The target was a ribosome hibernation promoting factor from Lentisphaerota, or possibly one domain of it. The site lay where its helices and strands meet neighbouring loops, and the binder was a nanobody. Structures and outcomes alike came from computational prediction, and none was confirmed by experiment.

Target sequence: MEIIVSGRHFTVTNELKSHVEDKLNAILSDKHLKISSVRVVLSVEKNRSQAEIVVNGKNLSFEADHDAYDMYEAIDKTVLKIEHQLSKRVDKLQDHHKKDSKPVLAEEATEEAAD

Starting nanobody: EVQLVESGGGLVQPGGSLRLSCAASGRTLSRYNMAWFRQAPGQEREFVAGIEGSSGSTLYADSVRGRFTNSRDNSKNTLYLQMNSLRAEDTAVYYCAASFADLSDLEADADYVSYWGQGTLVTVSS

The predicted pose of the binder on its target:
């Protein structure tokens, strides 16, 4: 998993880069998630900071952004939004696996047999 | 949240010196670019000096270059402005400021400042 951090209209410090990388590694470290790329764009417009994060992988894509006066807050809130989307994806996979373990074809076969 | 408190202002004669301090909360000096602005009566806030949080690189307004020195003590989380060879036109309220914006943007437009201190008055009068 490669995390690319770039800045628009400000210089990304090593501390800030490490902060965002640590937060993302903490939520994206599951080896069953096949993450191919993570792009982080940190920007400043007037007195507000924005963090935008795009996560791509096999059969998954997450995107979020947040703005605040504090860039660390913008990052933390954006990471939380990504984490919420990840949690929903995992819940769907568990529901899909639960669905797949039941004999769905009995229900579908009954409907198809009517035809 | 960032908190900034200036001190060290006062009355000084032309040619004199004064040192301003800005006490900052938390990790402000290492995380933000820091600057001093000033505002004379009837004028807009004007950039005086800035220092990058990560590198310590500085930028000075032309009107103060060679006379003012912006520095910091990270162990005390304090920003300093040493003002030498003071002139009557340096009379103003001096503000400490913090932002993620680059120093050149801060110099061009005070709207890039995210946090302001309350200010400290410097009067240069004979």
């Amino acid at each position: 998993m490669e995390i690319i951090v770039s800045g628009r209209h400000f210089t990304v410090t090593n501390e800030l880069k490490s902060h965002v990388e640590d937060k993302l590694n903490a939520i994206l470290s599951d080896k069953h998630l096949k993450i191919s790329s993570v792009r982080v764009v940190l920007s400043v417009e007037k007195n507000r900071s924005q963090a935008e994060i795009v996560v791509n992988g096999k059969n998954l894509s997450f995107e979020a952004d947040h703005d605040a006066y504090d860039m660390y807050e913008a990052i933390d809130k954006t990471v939380l939004k990504i984490e919420h989307q990840l949690s929903k994806r995992v819940d769907k996979l568990q529901d899909h696996h639960k669905k797949d373990s039941k004999p769905v074809l009995a229900e579908e076969a009954t409907e198809e047999a009517a035809d | 949240e960032v908190q900034l408190v200036e001190s060290g202002g006062g009355l000084v004669q032309p040619g004199g010196s004064l040192r301003l301090s800005c006490a900052a909360s938390g990790r402000t000096l290492s995380r933000y670019n820091m600057a001093w602005f000033r505002q004379a009566p009837g004028q807009e806030r004007e950039f005086v000096a800035g220092i990058e949080g990560s590198s310590g690189s500085t930028l000075y307004a032309d009107s103060v270059r060679g006379r003012f020195t912006n520095s910091r003590d990270n162990s005390k989380n304090t920003l300093y402005l040493q003002m030498n060879s003071l002139r009557a036109e340096d009379t103003a309220v001096y503000y400490c400021a913090a932002s993620f914006a680059d120093l050149s943007d801060l110099e061009a437009d005070a709207d890039y400042v995210s946090y302001w201190g309350q200010g400290t008055l410097v009067t240069v009068s004979s």

Numbering ran sequentially along each chain, with no antibody scheme. In the starting model, the binder's CDR1 loop formed salt bridges to target E15 and touched D70 and Y72, while S54 in CDR2 rested on target T13. CDR3 supplied the other contacts, with target F10, T11, V44, K46, N47, D70, M71 and Y72. Each mutant was built on and compared with the best design so far, called the template. All changes were to the binder.

## Mutant 1: S114Q

S114, in CDR3, was hydrogen-bonded to the backbone of target N47. Replacing it with glutamine was predicted to be deleterious. The mutant could not be placed reliably on the target, so its contacts were unknown. A short serine can reach a backbone at close range, and the longer glutamine may have fitted that spacing poorly.

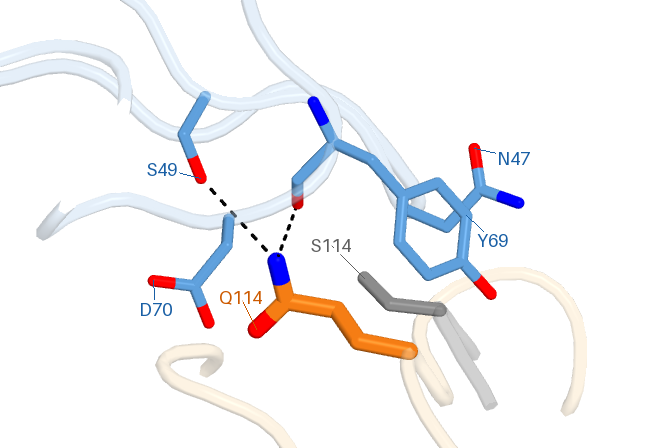
S114Q near target N47, S49, Y69 and D70, with the old side chain in gray, the new one in orange and target residues in blue. The close-ups each come from a single predicted structure, whose polar contacts are dashed; a bond that most other predictions lack is treated as absent in the text.

## Mutant 2: D102L+D105S+V113P

All three changes fell in CDR3. D102 lay against target F10 and hydrogen-bonded to T11, including its backbone, while D105 grazed target H9 and V113 grazed N47. The mutant was predicted to bind much worse. No dependable model of the complex emerged. Removing two charges and adding a proline could have reshaped the loop, but the loss could not be assigned to any one change.

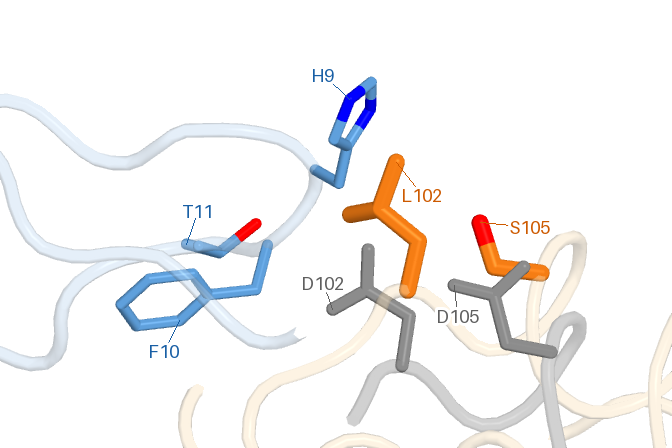
D102L and D105S beside target H9, F10 and T11.

## Mutant 3: D102P

Proline replaced the CDR3 aspartate that contacted target F10 and T11. This change was expected to reduce affinity, and it left the binder's position uncertain. Proline restricts the backbone and has no amide hydrogen to donate, so it may have disfavored the loop shape that fitted the target.

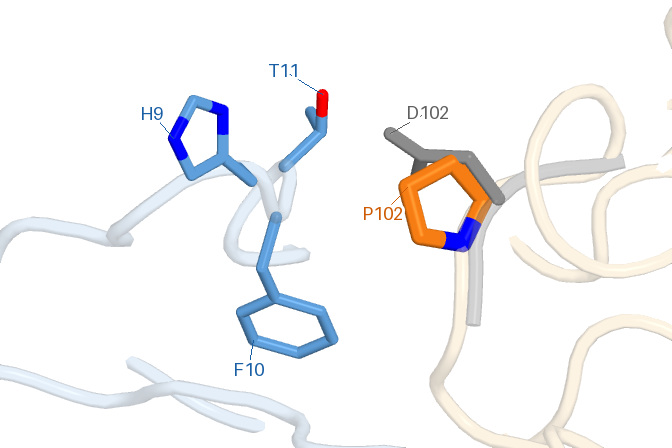
D102P beside target H9, F10 and T11.

## Mutant 4: D111L

D111 in CDR3 made a backbone-to-backbone hydrogen bond with target N47. The leucine mutant ranked far worse and had no trustworthy bound arrangement. The original contact did not explain this, since leucine has the same backbone groups. Possibly the aspartate helped shape the loop, or its charge suited the nearby target K46.

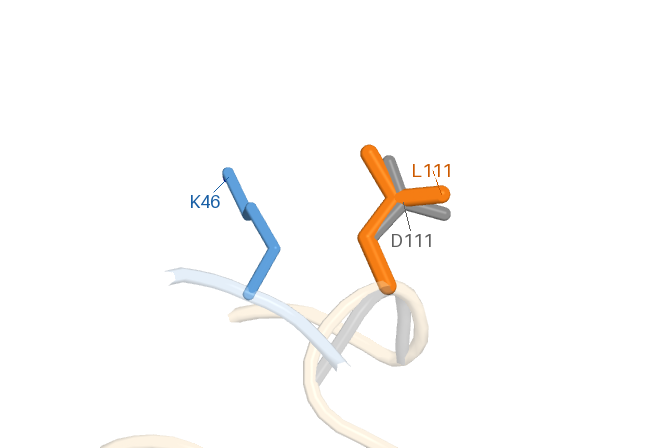
D111L near target K46, with the mutant laid onto the template's pose.

## Mutant 5: D102S

Serine replaced D102, whose partners were target F10 and T11. The change was predicted to be beneficial, and D102S was carried forward in the new template.

S102 made no lasting contact with the target. Elsewhere, binder F100 gained packing against target F10 and binder Y115 against target Y69, while binder Y112 lost its contact with target V44. The aspartate's hydrogen bonds were evidently dispensable. A small, uncharged residue may have let CDR3 settle differently, with a freedom that proline would not have allowed.

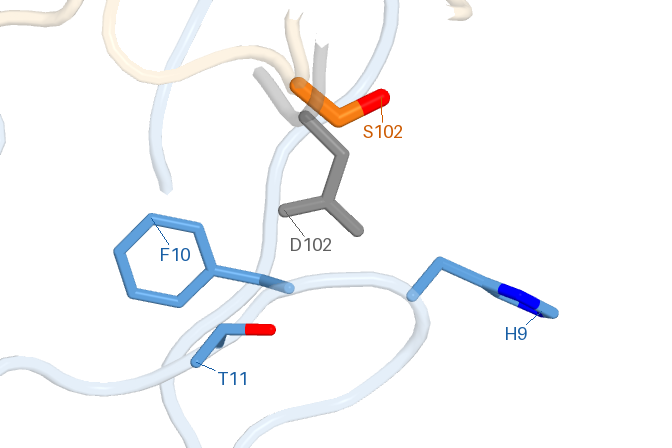
D102S beside target H9, F10 and T11.

## Mutant 6: E107Y

E107 sat in CDR3 without any persistent target contact. Tyrosine there was predicted to be neutral, and the template was kept. Y107 also stayed clear of the target, which probably explained why exchanging a charge for an aromatic ring mattered so little.

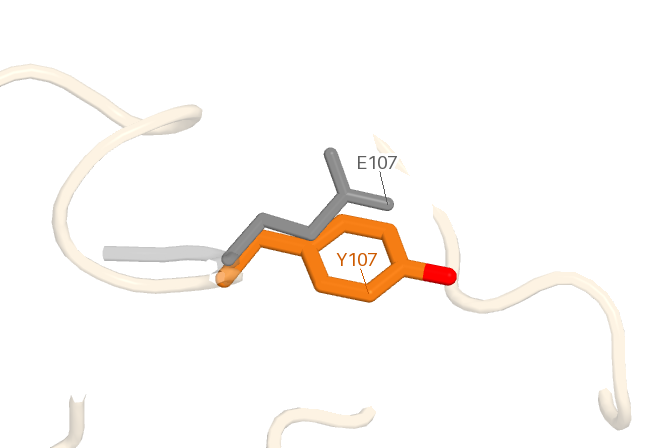
E107Y, with no target residue close enough to be drawn.

## Mutant 7: S30R+F100L+Y112W

S30 in CDR1 only brushed target E15. In CDR3, F100 nestled against target F10, L16, D70, M71 and Y72, and Y112 lay against K46. Together the changes were expected to reduce affinity sharply. The prediction gave no convincing placement for the mutant. Loss of the extensively packed F100 ring was a plausible cause, though this mutant could not separate it from the bulk added at 30 and 112.

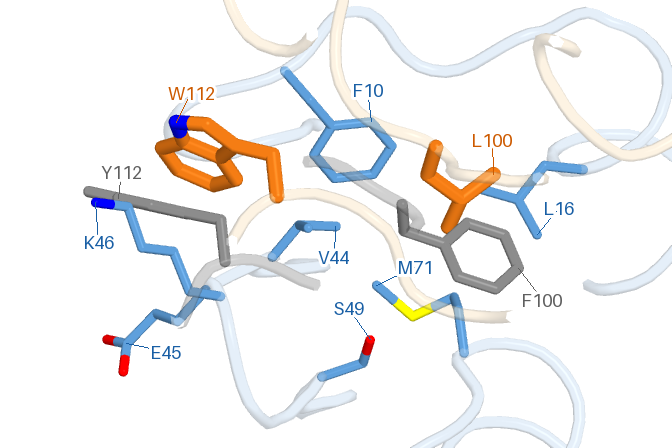
F100L and Y112W among target F10, L16, V44, K46 and M71.

## Mutant 8: T28D+S104A+Y115F

Neither T28 in CDR1 nor S104 in CDR3 had a regular partner on the target, whereas Y115 in CDR3 leaned on target Y69. This mutant was predicted to bind better, and all three changes joined D102S in the template.

D28 and A104 remained out of contact, but F115 packed against both Y69 and D70. Binder Y32 added packing on target D70, binder S114 gained a hydrogen bond to the backbone of target Y69, and binder F100 lost contact with target F10. Removing the hydroxyl at 115 may have allowed a closer fit, although none of the three changes was tested alone.

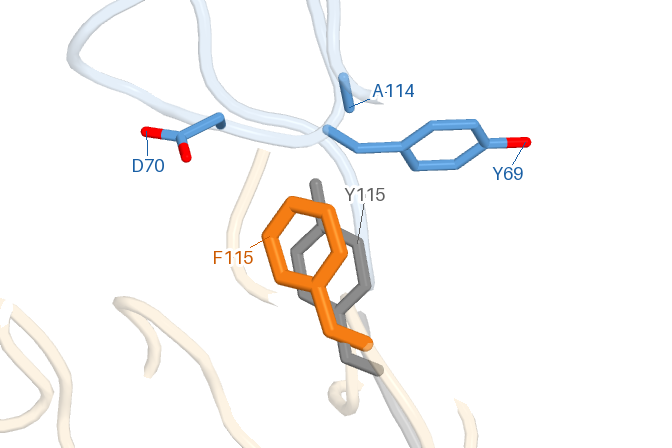
Y115F beside target Y69 and D70.

## Mutant 9: F100Y

In the new template, the CDR3 residue F100 packed against target L16, D70, M71 and Y72. Adding a hydroxyl to its ring was predicted to be strongly deleterious. The resulting complex was too uncertain for contacts to be read. This largely nonpolar patch may have offered the hydroxyl neither room nor a hydrogen-bonding partner.

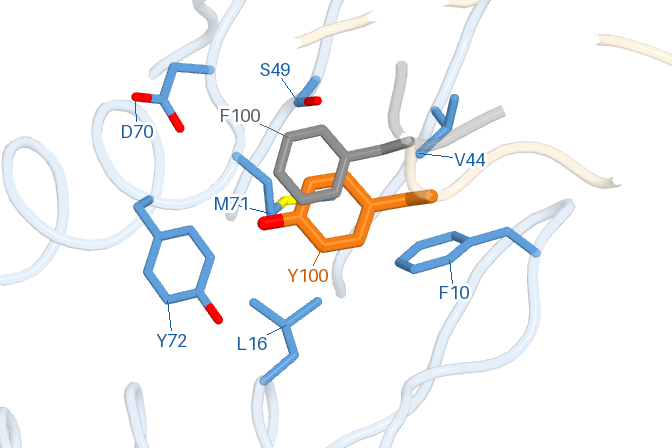
F100Y among target L16, D70, M71 and Y72.

## Mutant 10: F100L

Here leucine alone replaced the ring that met target L16, D70, M71 and Y72. The mutant ranked far worse, again without a reliable binding position. Hydrophobicity was apparently not enough, and the smaller, branched leucine probably could not reproduce the flat face of phenylalanine. The result also made F100L a likely contributor to the loss in mutant 7.

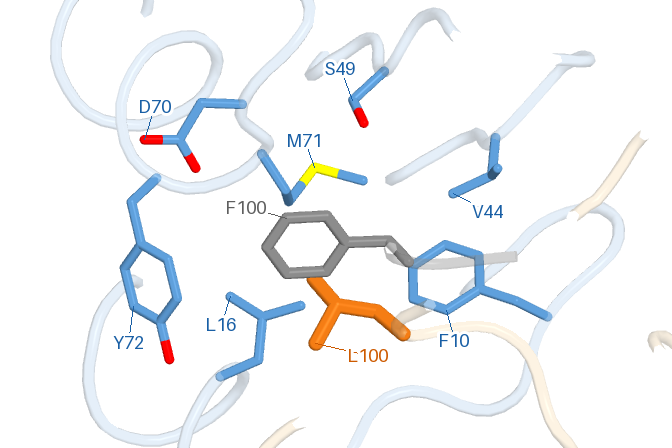
F100L among target L16, D70, M71 and Y72.

## Mutant 11: D111E+S114A+F115H

These CDR3 changes involved the backbone bond from D111 to target N47, the bonds from S114 to the N47 and Y69 backbones along with its packing on Y69, and the packing of F115 on Y69 and D70. The combination was predicted to bind much worse.

E111 kept the backbone bond and added a salt bridge to target K46. A114 merely skimmed N47 and Y69, and H115 traded its packing for a hydrogen bond to D70. The new polar contacts seemingly did not make up for what was lost around Y69, but the individual effects were unresolved.

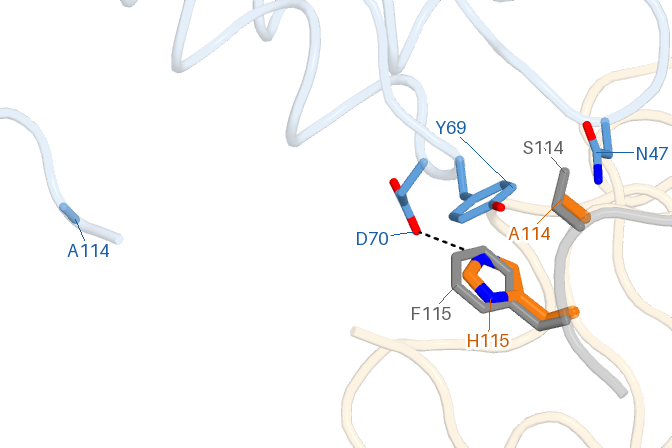
S114A and F115H near target N47, Y69 and D70.

## Mutant 12: R27F+S30Q+F115L

In CDR1, R27 by now only grazed target D70, and S30 had no consistent contact. F115 in CDR3 covered target Y69 and D70. A large drop in affinity was expected for this mutant. F27 and L115 both lacked stable target contacts, and Q30 just reached target E15. The lost packing at 115 was the most visible explanation, though the CDR1 changes could also have contributed.

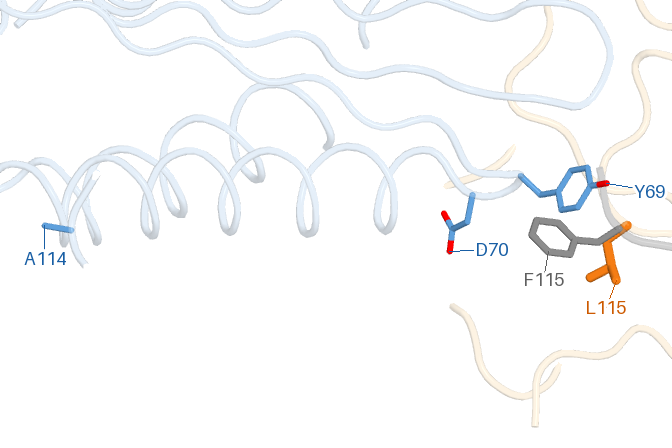
F115L beside target Y69 and D70.

## Mutant 13: F115T

Only F115, the CDR3 ring resting on target Y69 and D70, was changed. Threonine was predicted to be highly deleterious. It held no contact with the target, probably because it was too short to reach the surface that the ring had covered. This isolated the importance of position 115 and agreed with the loss of packing seen for histidine and leucine.

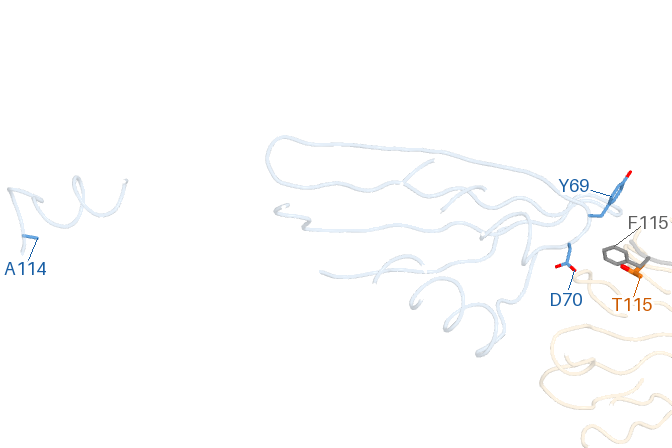
F115T beside target Y69 and D70.

## Mutant 14: Y32E

Y32 in CDR1 both hydrogen-bonded to target D70 and packed against it. With glutamate in its place, the binder ranked worse. E32 did not engage the target, binder S54 lost its packing on target T13, and binder F100 lost its packing on target L16. Replacing a hydrogen-bond donor with a negative charge near an aspartate probably introduced repulsion and shifted the neighbouring contacts.

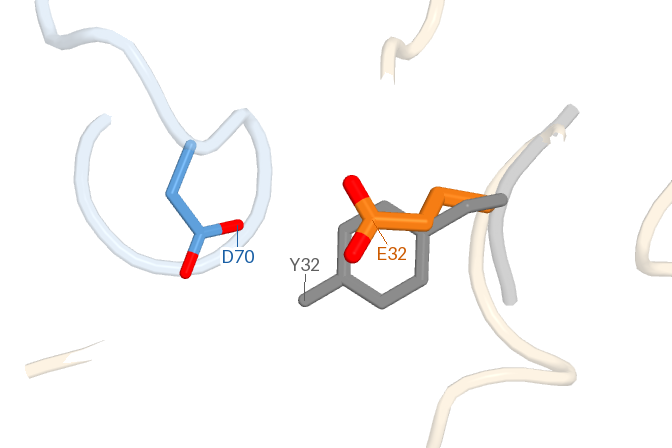
Y32E near target D70.

## Mutant 15: F100V

Valine replaced the CDR3 phenylalanine that spanned target L16, D70, M71 and Y72. The change was expected to reduce affinity greatly.

V100 still touched L16 and M71 but no longer reached D70 or Y72. Target Y72 instead gained a backbone hydrogen bond from binder R31 and packing from binder Y32. Meanwhile, binder S54 lost target T13, S114 lost its bond to the N47 backbone, and F115 lost Y69. Valine seemed too small to fill the site, with consequences across the interface.

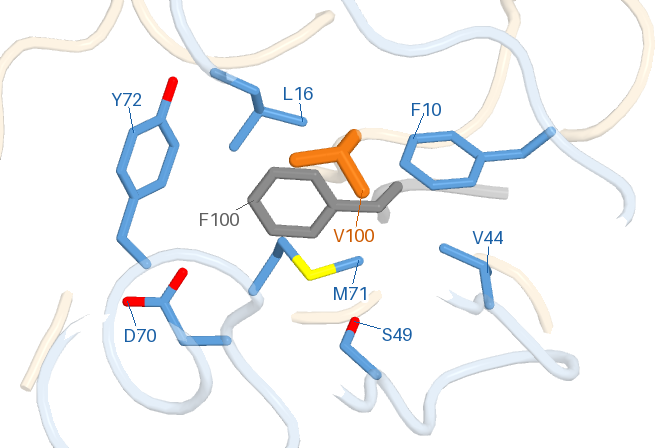
F100V among target L16, D70, M71 and Y72.

## Mutant 16: Y112A

Y112 in CDR3 lay against target K46. The alanine mutant was predicted to bind about as well as the template, which was retained. A112 still packed on K46, suggesting that the useful contact lay close to the binder's backbone and needed little from the ring.

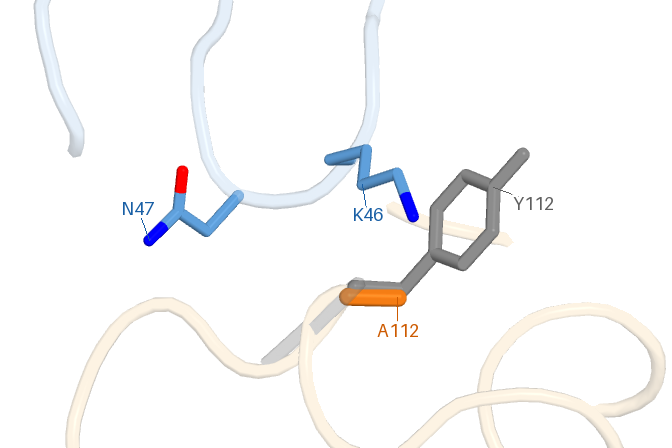
Y112A near target K46 and N47.

## The final design

The best design was mutant 8, carrying T28D+D102S+S104A+Y115F. It ranked far better than the starting nanobody, and its interface was predicted with moderate confidence.

Final sequence: EVQLVESGGGLVQPGGSLRLSCAASGRDLSRYNMAWFRQAPGQEREFVAGIEGSSGSTLYADSVRGRFTNSRDNSKNTLYLQMNSLRAEDTAVYYCAASFASLADLEADADYVSFWGQGTLVTVSS

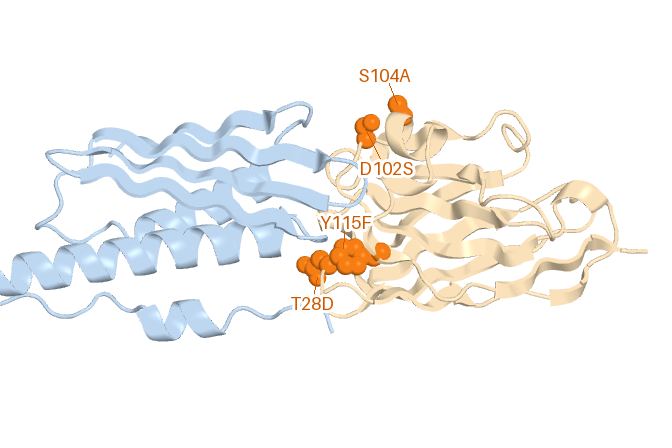
The whole final complex, with the target in pale blue, the binder in pale orange and side chains that differ from the start as orange spheres.

## What the predictions favored

The modelled interface centred on target Y69 to Y72. Binder position 100 favored phenylalanine, packed against target L16, D70, M71 and Y72, and tyrosine, leucine and valine all ranked far worse. Position 115 favored an aromatic ring over target Y69 and D70, with phenylalanine in the best design. Position 32 favored tyrosine, able both to pack on target D70 and to donate a hydrogen bond to it.

Along the adjoining target loop, the predictions favored a short serine at binder 114, bonded to the backbones of N47 and Y69, and aspartate over leucine at binder 111. Binder D109 paired with target K46, R31 packed on Y72 and S54 on T13, though none of these three was varied. Serine was preferred at binder 102 despite making no steady contact, while 107 and 112 tolerated the substitutions tried.

The predictions argued against altering the ring at 100, shrinking the one at 115, lengthening 114, placing proline at 102 or putting an acid at 32, next to target D70.